# Editing a nanobody against a FeoA-like domain, step by step

The starting design is a 118-residue nanobody that sits against the strands and neighbouring loops of its target, a ferrous iron transporter FeoA-like domain-containing protein from Acidobacteriota. All structures and binding outcomes here are computed, not measured.

Target sequence: MADSSTPVRLSQLRAGARARVHAADLAPEDTALLRAIGLTDRCVVRVCKAGEPCIVQVRATRIGLSGLVAGGIFVIPESLG

Starting nanobody: QVKLEESGGGLVQAGGSLRLSCAASGSLSSIETVGWFRQAPGKEREFVADILISDDSTYYADSVKGRFTIYRDNYKNTVYLQMNSLKPEDTAVYYCNADDLIEDLAYWGQGTQVTVSS

The predicted pose of the binder on its target:
């Protein structure tokens, strides 16, 4: 089913959402830091808390992102089962 | 394969308490998060609370913060949701959820009905 393949900003997702990272439009310093902690292309993230800050889970780690940083990460949302 | 079995739902008057249980079995070593979602009739399934297996850190939806507590018993592979000060707005089917984000796998229980009468 072609439910959604359109990227949205990570900052637009609600708590509990799962999404696959599509791209980042961030300063190189921020991008490098996120990659170092595992937020890489095609990884699956889970939103734990929406808003400011946006708390996401990457593998077994939870990461707080500012609204600006979360707004610069584009993801493809996955359906809840 | 992971199986989740919820229990503890029921009918309760507003202001009352219930404790939901989610017993997990199967190949649990890759499960990173266990949590609860709920769905009221005609509404989308919404996040309630979760707990990260590695460090027991927890997050709650704003609508339940301060009233609900999630915790677990590692020995029994069971996660609990203590629900206090229940409101009619909490009426829903509550689903246990377990995530393996590396394999991109999500597991769901069958759901347990919670009904809060005014």

Residues are numbered sequentially along each chain, not by an antibody scheme.

The target presents a face rich in arginine, and the nanobody meets it with acidic side chains. D50 in CDR2 forms salt bridges with the target's R46 and R62. In CDR3, D99 pairs with target R18 and R46, and D104 with target R18 and R20. Framework residue E44 reaches the target's R14.

Around these charges, the binder's T33 and L101 meet target Q57, while its Y59 lies across target C48, K49, I55 and R62. The framework also contributes, with F37, R45, F47 and W108 together covering the target's A15, G16 and L80.

Each step below is made on the best design so far, called the baseline, and compared with it.

## Step 1: E32→S and L101→W

With E32→S in CDR1 and L101→W in CDR3, the nanobody is predicted to bind far more weakly. In the baseline, E32 rests against the target's R59 and L101 against its Q57. The variant cannot be placed reliably, so its contacts are unknown. Serine may be too short or tryptophan too bulky, but the pair does not tell us which. Neither edit is kept.

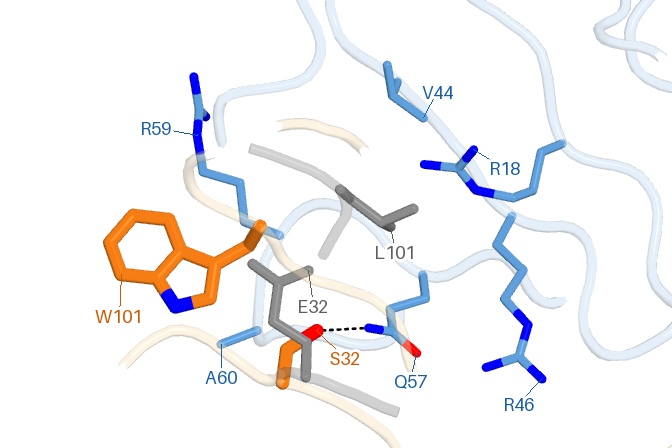
E32→S and L101→W near target Q57, R59 and R46, with old side chains in gray, new ones in orange and target residues in blue. Only one of the repeated predictions is pictured each time, with dashes for its possible hydrogen bonds; the discussion ignores those that don't recur across predictions.

## Step 2: D50→E, S54→H, Y59→V and L105→I

The CDR2 edits D50→E, S54→H and Y59→V, together with L105→I in CDR3, underperform by a wide margin in silico. The original D50 bridges to target R46 and R62, and Y59 covers the patch beside them. S54 and L105 only graze the target's A60 and R18, respectively.

No dependable pose emerges. Glutamate keeps the charge but carries it farther out, which could misalign the salt bridges, though any of the edits may be responsible. The baseline stays.

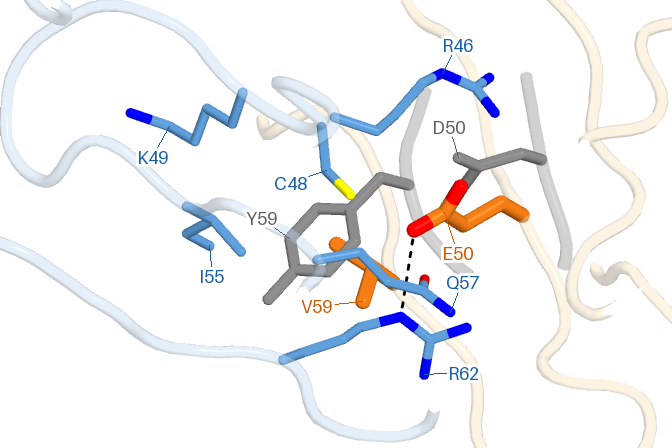
Y59→V and D50→E, with target R46, C48, K49, I55 and R62.

## Step 3: L52→W and Y59→M

Predicted binding is much weaker with L52→W and Y59→M, both in CDR2. L52 ordinarily leans on the target's A60 and R62, and Y59 touches that same arginine. The edits add a large ring at one position and remove a ring from the other, plausibly disturbing the fit around R62. The variant has no trustworthy pose to confirm this, and it is dropped.

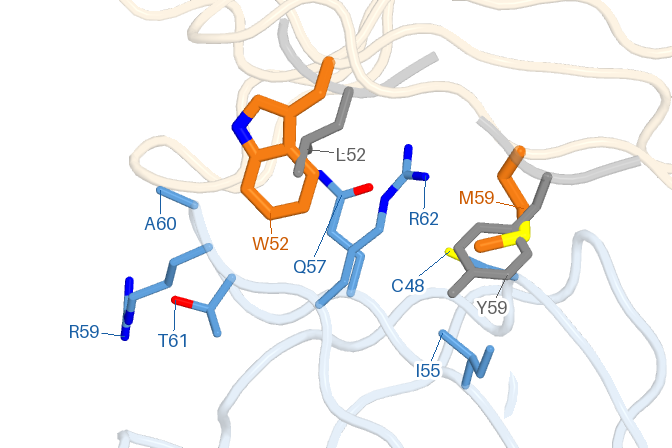
L52→W and Y59→M, with target C48, I55, A60 and R62.

## Step 4: T33→H

The lone CDR1 edit T33→H is predicted to be very harmful. Threonine hydrogen-bonds to the target's Q57, whereas the histidine variant finds no clear binding position. Histidine can make hydrogen bonds too, but its ring needs more room and holds its polar atoms elsewhere, so shape is a likely problem. T33 stays.

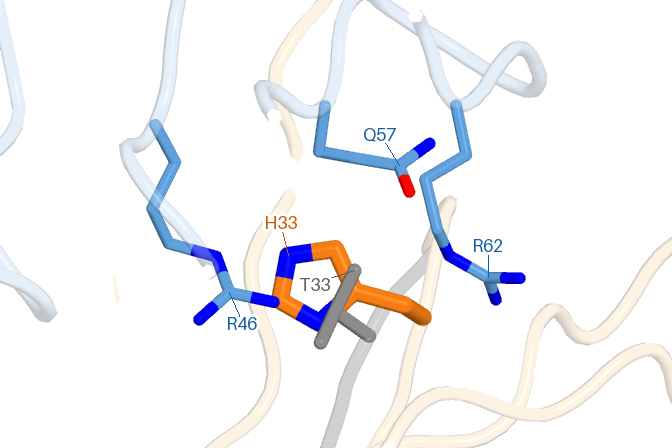
T33→H beside target R46, Q57 and R62.

## Step 5: S54→W

S54→W in CDR2 makes predicted binding far weaker. The serine only brushes the target's A60, so there is little direct contact to lose, yet the variant cannot be positioned with confidence. A light contact need not mean spare room: tryptophan may crowd the target loop or reshape CDR2. The edit is discarded.

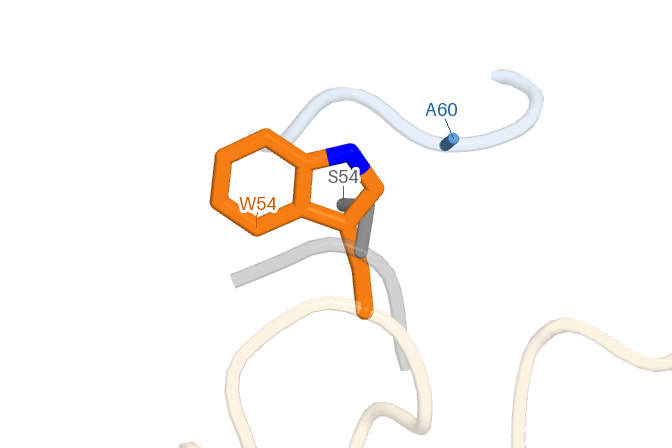
S54→W beside target A60.

## Step 6: L105→G

The nanobody carrying L105→G in CDR3 is predicted to bind much more weakly. L105 makes only glancing contact with target R18, and the variant's placement is uncertain, so contacts do not explain the result. Glycine frees the backbone and might loosen the loop that presents the binder's D99 and D104. Leucine is retained.

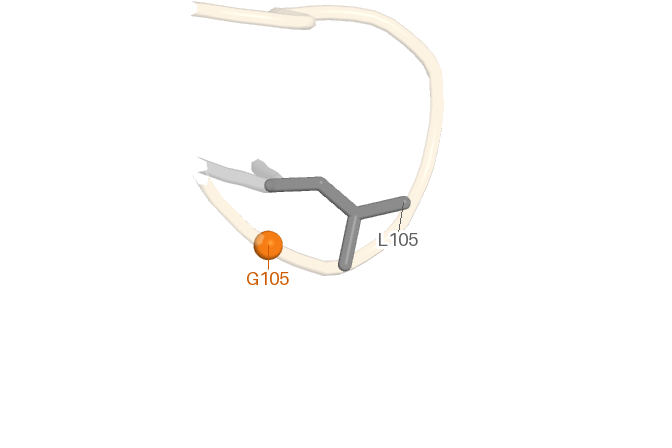
L105→G laid onto the earlier design's pose, with no target residue close enough to be drawn.

## Step 7: L52→W

On its own, L52→W in CDR2 greatly underperforms in silico. Leucine's packing against target A60 and R62 gives way to an unresolved pose, suggesting that the indole ring is too large here. This edit would have been enough to account for step 3, which therefore says little about Y59→M. The baseline is unchanged.

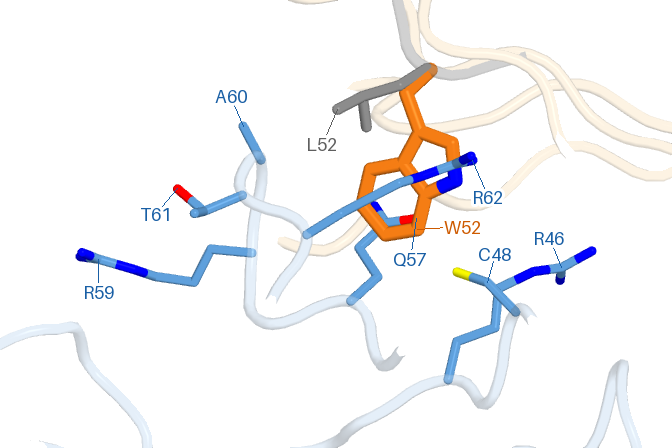
L52→W laid onto the earlier design's pose, near target Q57, A60, T61 and R62.

## Step 8: T33→F

With T33→F in CDR1, predicted binding is far weaker. Phenylalanine has no hydroxyl to maintain the hydrogen bond to target Q57, and no convincing complex is predicted. Since polar histidine also fares poorly, bulk looks like the shared difficulty. The edit is not kept.

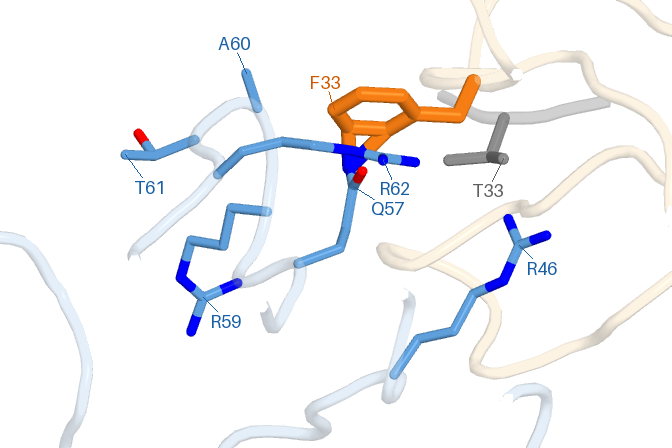
T33→F among target R46, Q57, R59 and R62.

## Step 9: I51→F, L52→A, N97→D and A106→Q

Combining I51→F and L52→A in CDR2 with N97→D and A106→Q in CDR3 gives a design predicted to bind far more tightly. N97 hardly reaches the target's R46, but D97, similar in shape and negatively charged, forms a salt bridge with it. The longer Q106 settles against target R18, which alanine only skims.

In CDR2, A52 keeps contact with target R62 but gives up A60, and F51 is as peripheral to R62 as isoleucine was. The binder's unedited T33 and L101 now also press against target R46.

A better enclosed, better neutralized R46 is an appealing explanation, although no edit is tested separately. All four are carried into the new baseline.

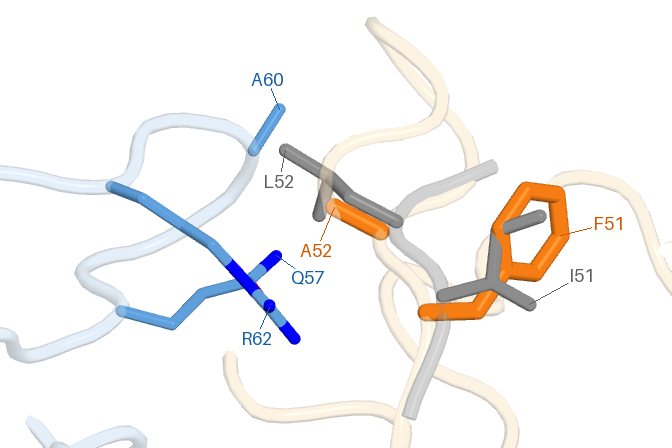
L52→A and I51→F, with target Q57, A60 and R62.

## Step 10: T33→W

T33→W in CDR1 is predicted to be strongly harmful. In this baseline, threonine sits against target R46 as well as hydrogen-bonding to Q57, while the tryptophan variant has no reliable pose. Histidine, phenylalanine and tryptophan have each been tried alone with the same result, pointing to a space too tight for a ring. Threonine remains.

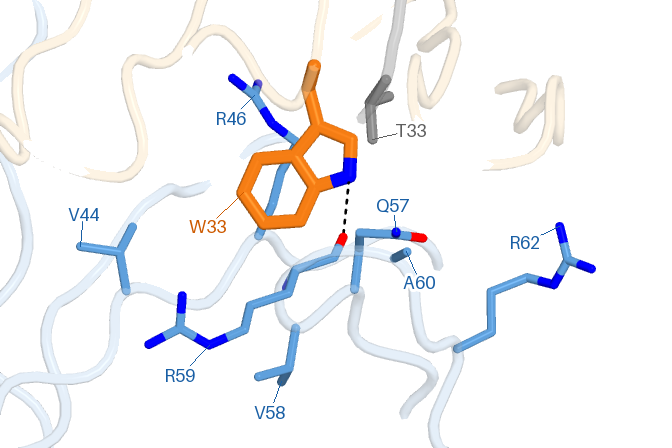
T33→W among target V44, R46, Q57 and R62.

## Step 11: A52→Q and Q106→W

The pair A52→Q in CDR2 and Q106→W in CDR3 underperforms the baseline in silico. Q52 keeps alanine's contact with target R62 and adds a hydrogen bond to it. W106 still lies on target R18 and extends to L80, and the binder's L101 picks up target R18 and V44.

These gains do not explain the weaker prediction. Larger side chains may bring strain, or bury polar groups at a cost that the new contacts do not repay. A52 and Q106 stay.

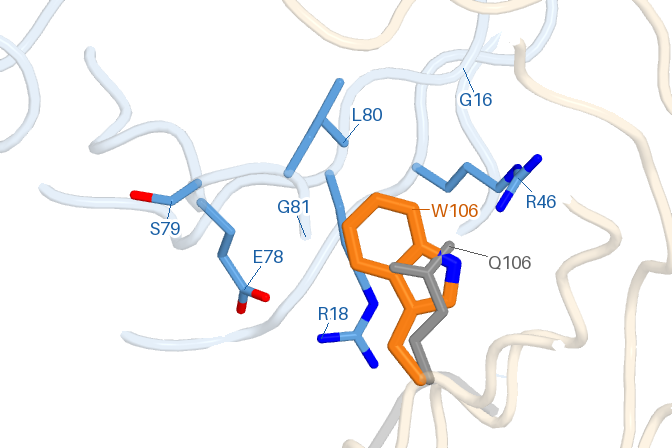
Q106→W, with target R18, E78 and L80.

## Step 12: E32→Y and D99→N

Predicted binding becomes much weaker after E32→Y in CDR1 and D99→N in CDR3. The baseline's E32 makes a backbone hydrogen bond with target Q57 and rests on R59 and A60, while D99 forms salt bridges with target R18 and R46.

The variant's binding position is unclear. Each edit removes a negative charge facing a positive surface, and asparagine cannot form a salt bridge, so lost attraction is a reasonable guess. Both edits are set aside.

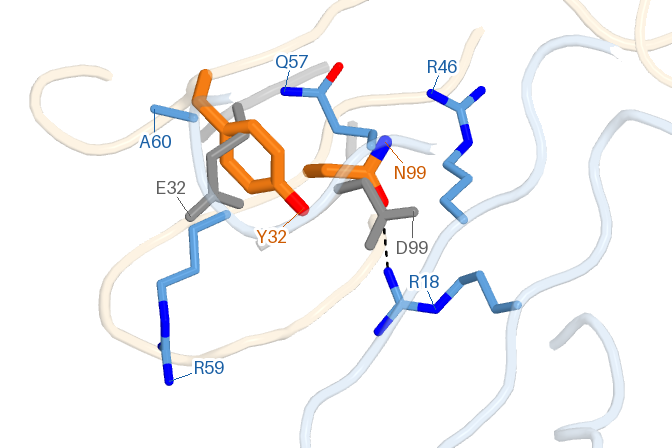
E32→Y and D99→N, with target R18, R46, Q57, R59 and A60.

## Step 13: L101→H

With L101→H alone in CDR3, the design is predicted to bind far more weakly. Leucine fits against the target's R46 and Q57, and the histidine variant yields no credible pose. Arginine and glutamine have nonpolar stretches below their polar tips, which a branched hydrocarbon may suit better than a flat ring. That would also fit L101→W in step 1. Leucine stays.

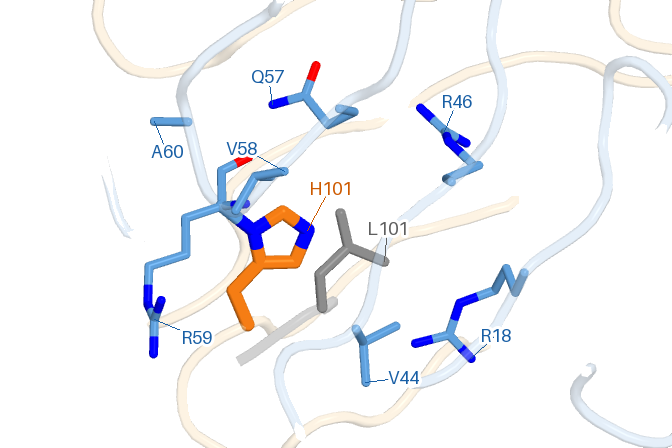
L101→H among target R18, V44, R46 and Q57.

## Step 14: I102→S

I102→S in CDR3 is predicted to be helpful. In the current baseline, isoleucine only brushes the target's R59, and serine does the same. The gains appear elsewhere: binder T33 now packs against target Q57, and binder S57 makes a backbone hydrogen bond with target R62.

A small polar residue may suit this edge of the interface and let the nanobody settle a little differently. S102 joins the baseline.

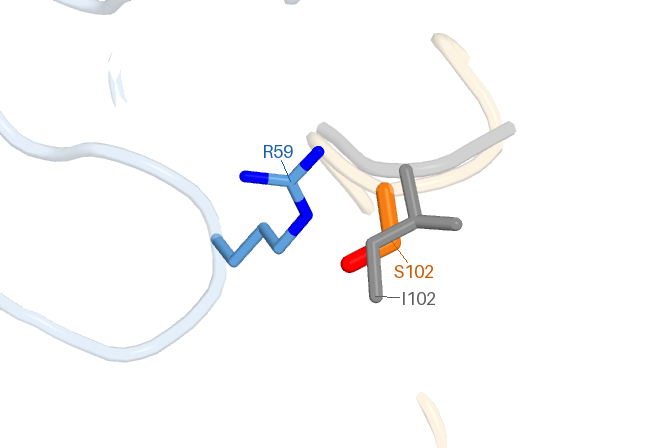
I102→S beside target R59.

## Step 15: G35→A, D50→I, Y59→E and S102→N

Together, G35→A in CDR1, D50→I and Y59→E in CDR2, and S102→N in CDR3 underperform heavily in silico. I50 touches target R46 and C48 but loses aspartate's salt bridges to R46 and R62. E59 forms its own bridge to target R62 and keeps C48 and K49, though not I55. Binder positions 35 and 102 remain marginal contacts.

CDR1 is affected too. E32 trades its backbone hydrogen bond with target Q57 for packing and loses A60, while T33 swaps packing against target R46 for a hydrogen bond. Removing the charge of D50 is the leading suspect, but that edit is not isolated. None of the four is kept.

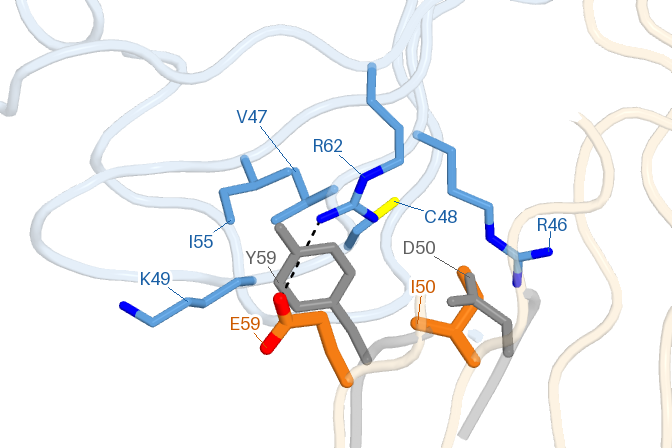
Y59→E and D50→I, with target R46, C48, K49, I55 and R62.

## Step 16: Y59→E and D100→N

Predicted binding is stronger with Y59→E in CDR2 and D100→N in CDR3. Glutamate retains tyrosine's contacts with target C48 and K49 but gives up I55 and R62, and here it makes no salt bridge. Binder residue 100 scarcely meets target R18 before or after.

The contacts alone do not account for the gain. Longer-range attraction between E59 and the positive surface may help, as may an effect of N100 on its loop. The result does suggest that Y59→E was not by itself the trouble in step 15. Both edits enter the baseline.

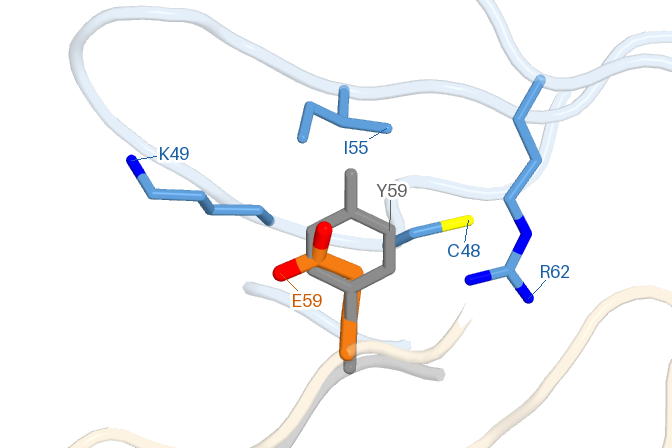
Y59→E, with target C48, K49, I55 and R62.

## Step 17: G35→L and D99→E

G35→L in CDR1 and D99→E in CDR3 leave the design predicted to bind much more weakly. L35 presses on target R46, which glycine hardly touches. E99 keeps the salt bridge to R46 but loses aspartate's bridge and packing with target R18.

The binder's E32 also loses its backbone hydrogen bond with target Q57, and T33 its packing against R46 and Q57. New contacts from S102 to target R59 and from Q106 to the backbone of target L80 do not compensate. Extra bulk around R46 may displace its neighbours, and the baseline stands.

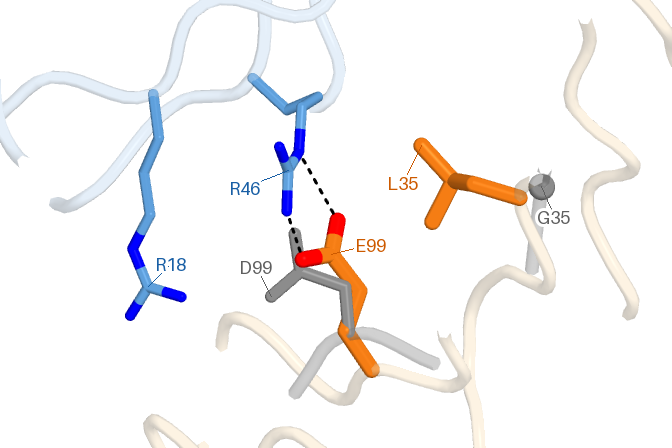
D99→E and G35→L, with target R18 and R46.

## The resulting design

The best design overall comes from step 16. It carries I51→F, L52→A, Y59→E, N97→D, D100→N, I102→S and A106→Q. Its interface is modelled with confidence, and it is predicted to bind far more tightly than the starting nanobody.

Final sequence: QVKLEESGGGLVQAGGSLRLSCAASGSLSSIETVGWFRQAPGKEREFVADFAISDDSTEYADSVKGRFTIYRDNYKNTVYLQMNSLKPEDTAVYYCDADNLSEDLQYWGQGTQVTVSS

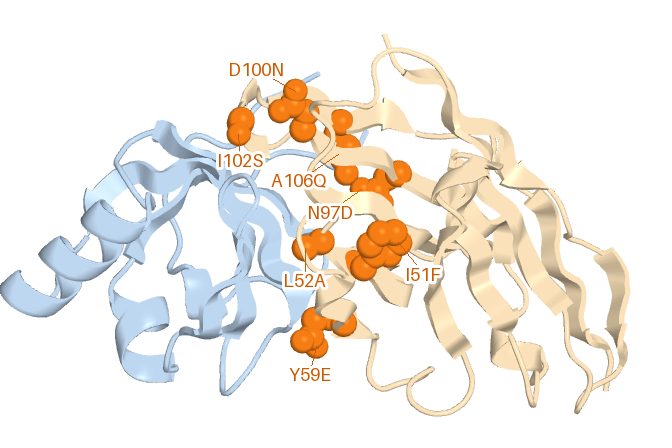
The whole final complex, with the target in pale blue, the binder in pale orange and side chains that differ from the start as orange spheres.

## What this target wants from a binder

The predictions favor short acidic side chains placed against the target's arginines. The binder's D50, D97 and D99 surround target R46, with D50 also reaching R62 and D99 reaching R18. Farther out, D104 pairs with target R18 and R20, and E44 with target R14. Every variant that neutralizes or lengthens D50 or D99 is predicted to bind far more weakly, though each includes other edits.

Between the charges, the predictions favor a compact threonine at binder position 33 and an aliphatic leucine at 101, both against target R46 and Q57. The preferred design has small residues at 52 and 54, where alanine meets target R62 and serine hydrogen-bonds to the backbone of target A60. Serine is favored over isoleucine at 102, while E59 and Q106 belong to favorable combinations. The framework's F37, F47 and W108 cover target A15, G16 and L80, but no alternatives are tested there.

The predictions argue against rings at binder positions 33 and 101, tryptophan at 52 or 54, and glycine at 105, even though that position has little contact with the target. On this surface, they favor well-placed charge and modest side chains over bulk that simply adds contacts.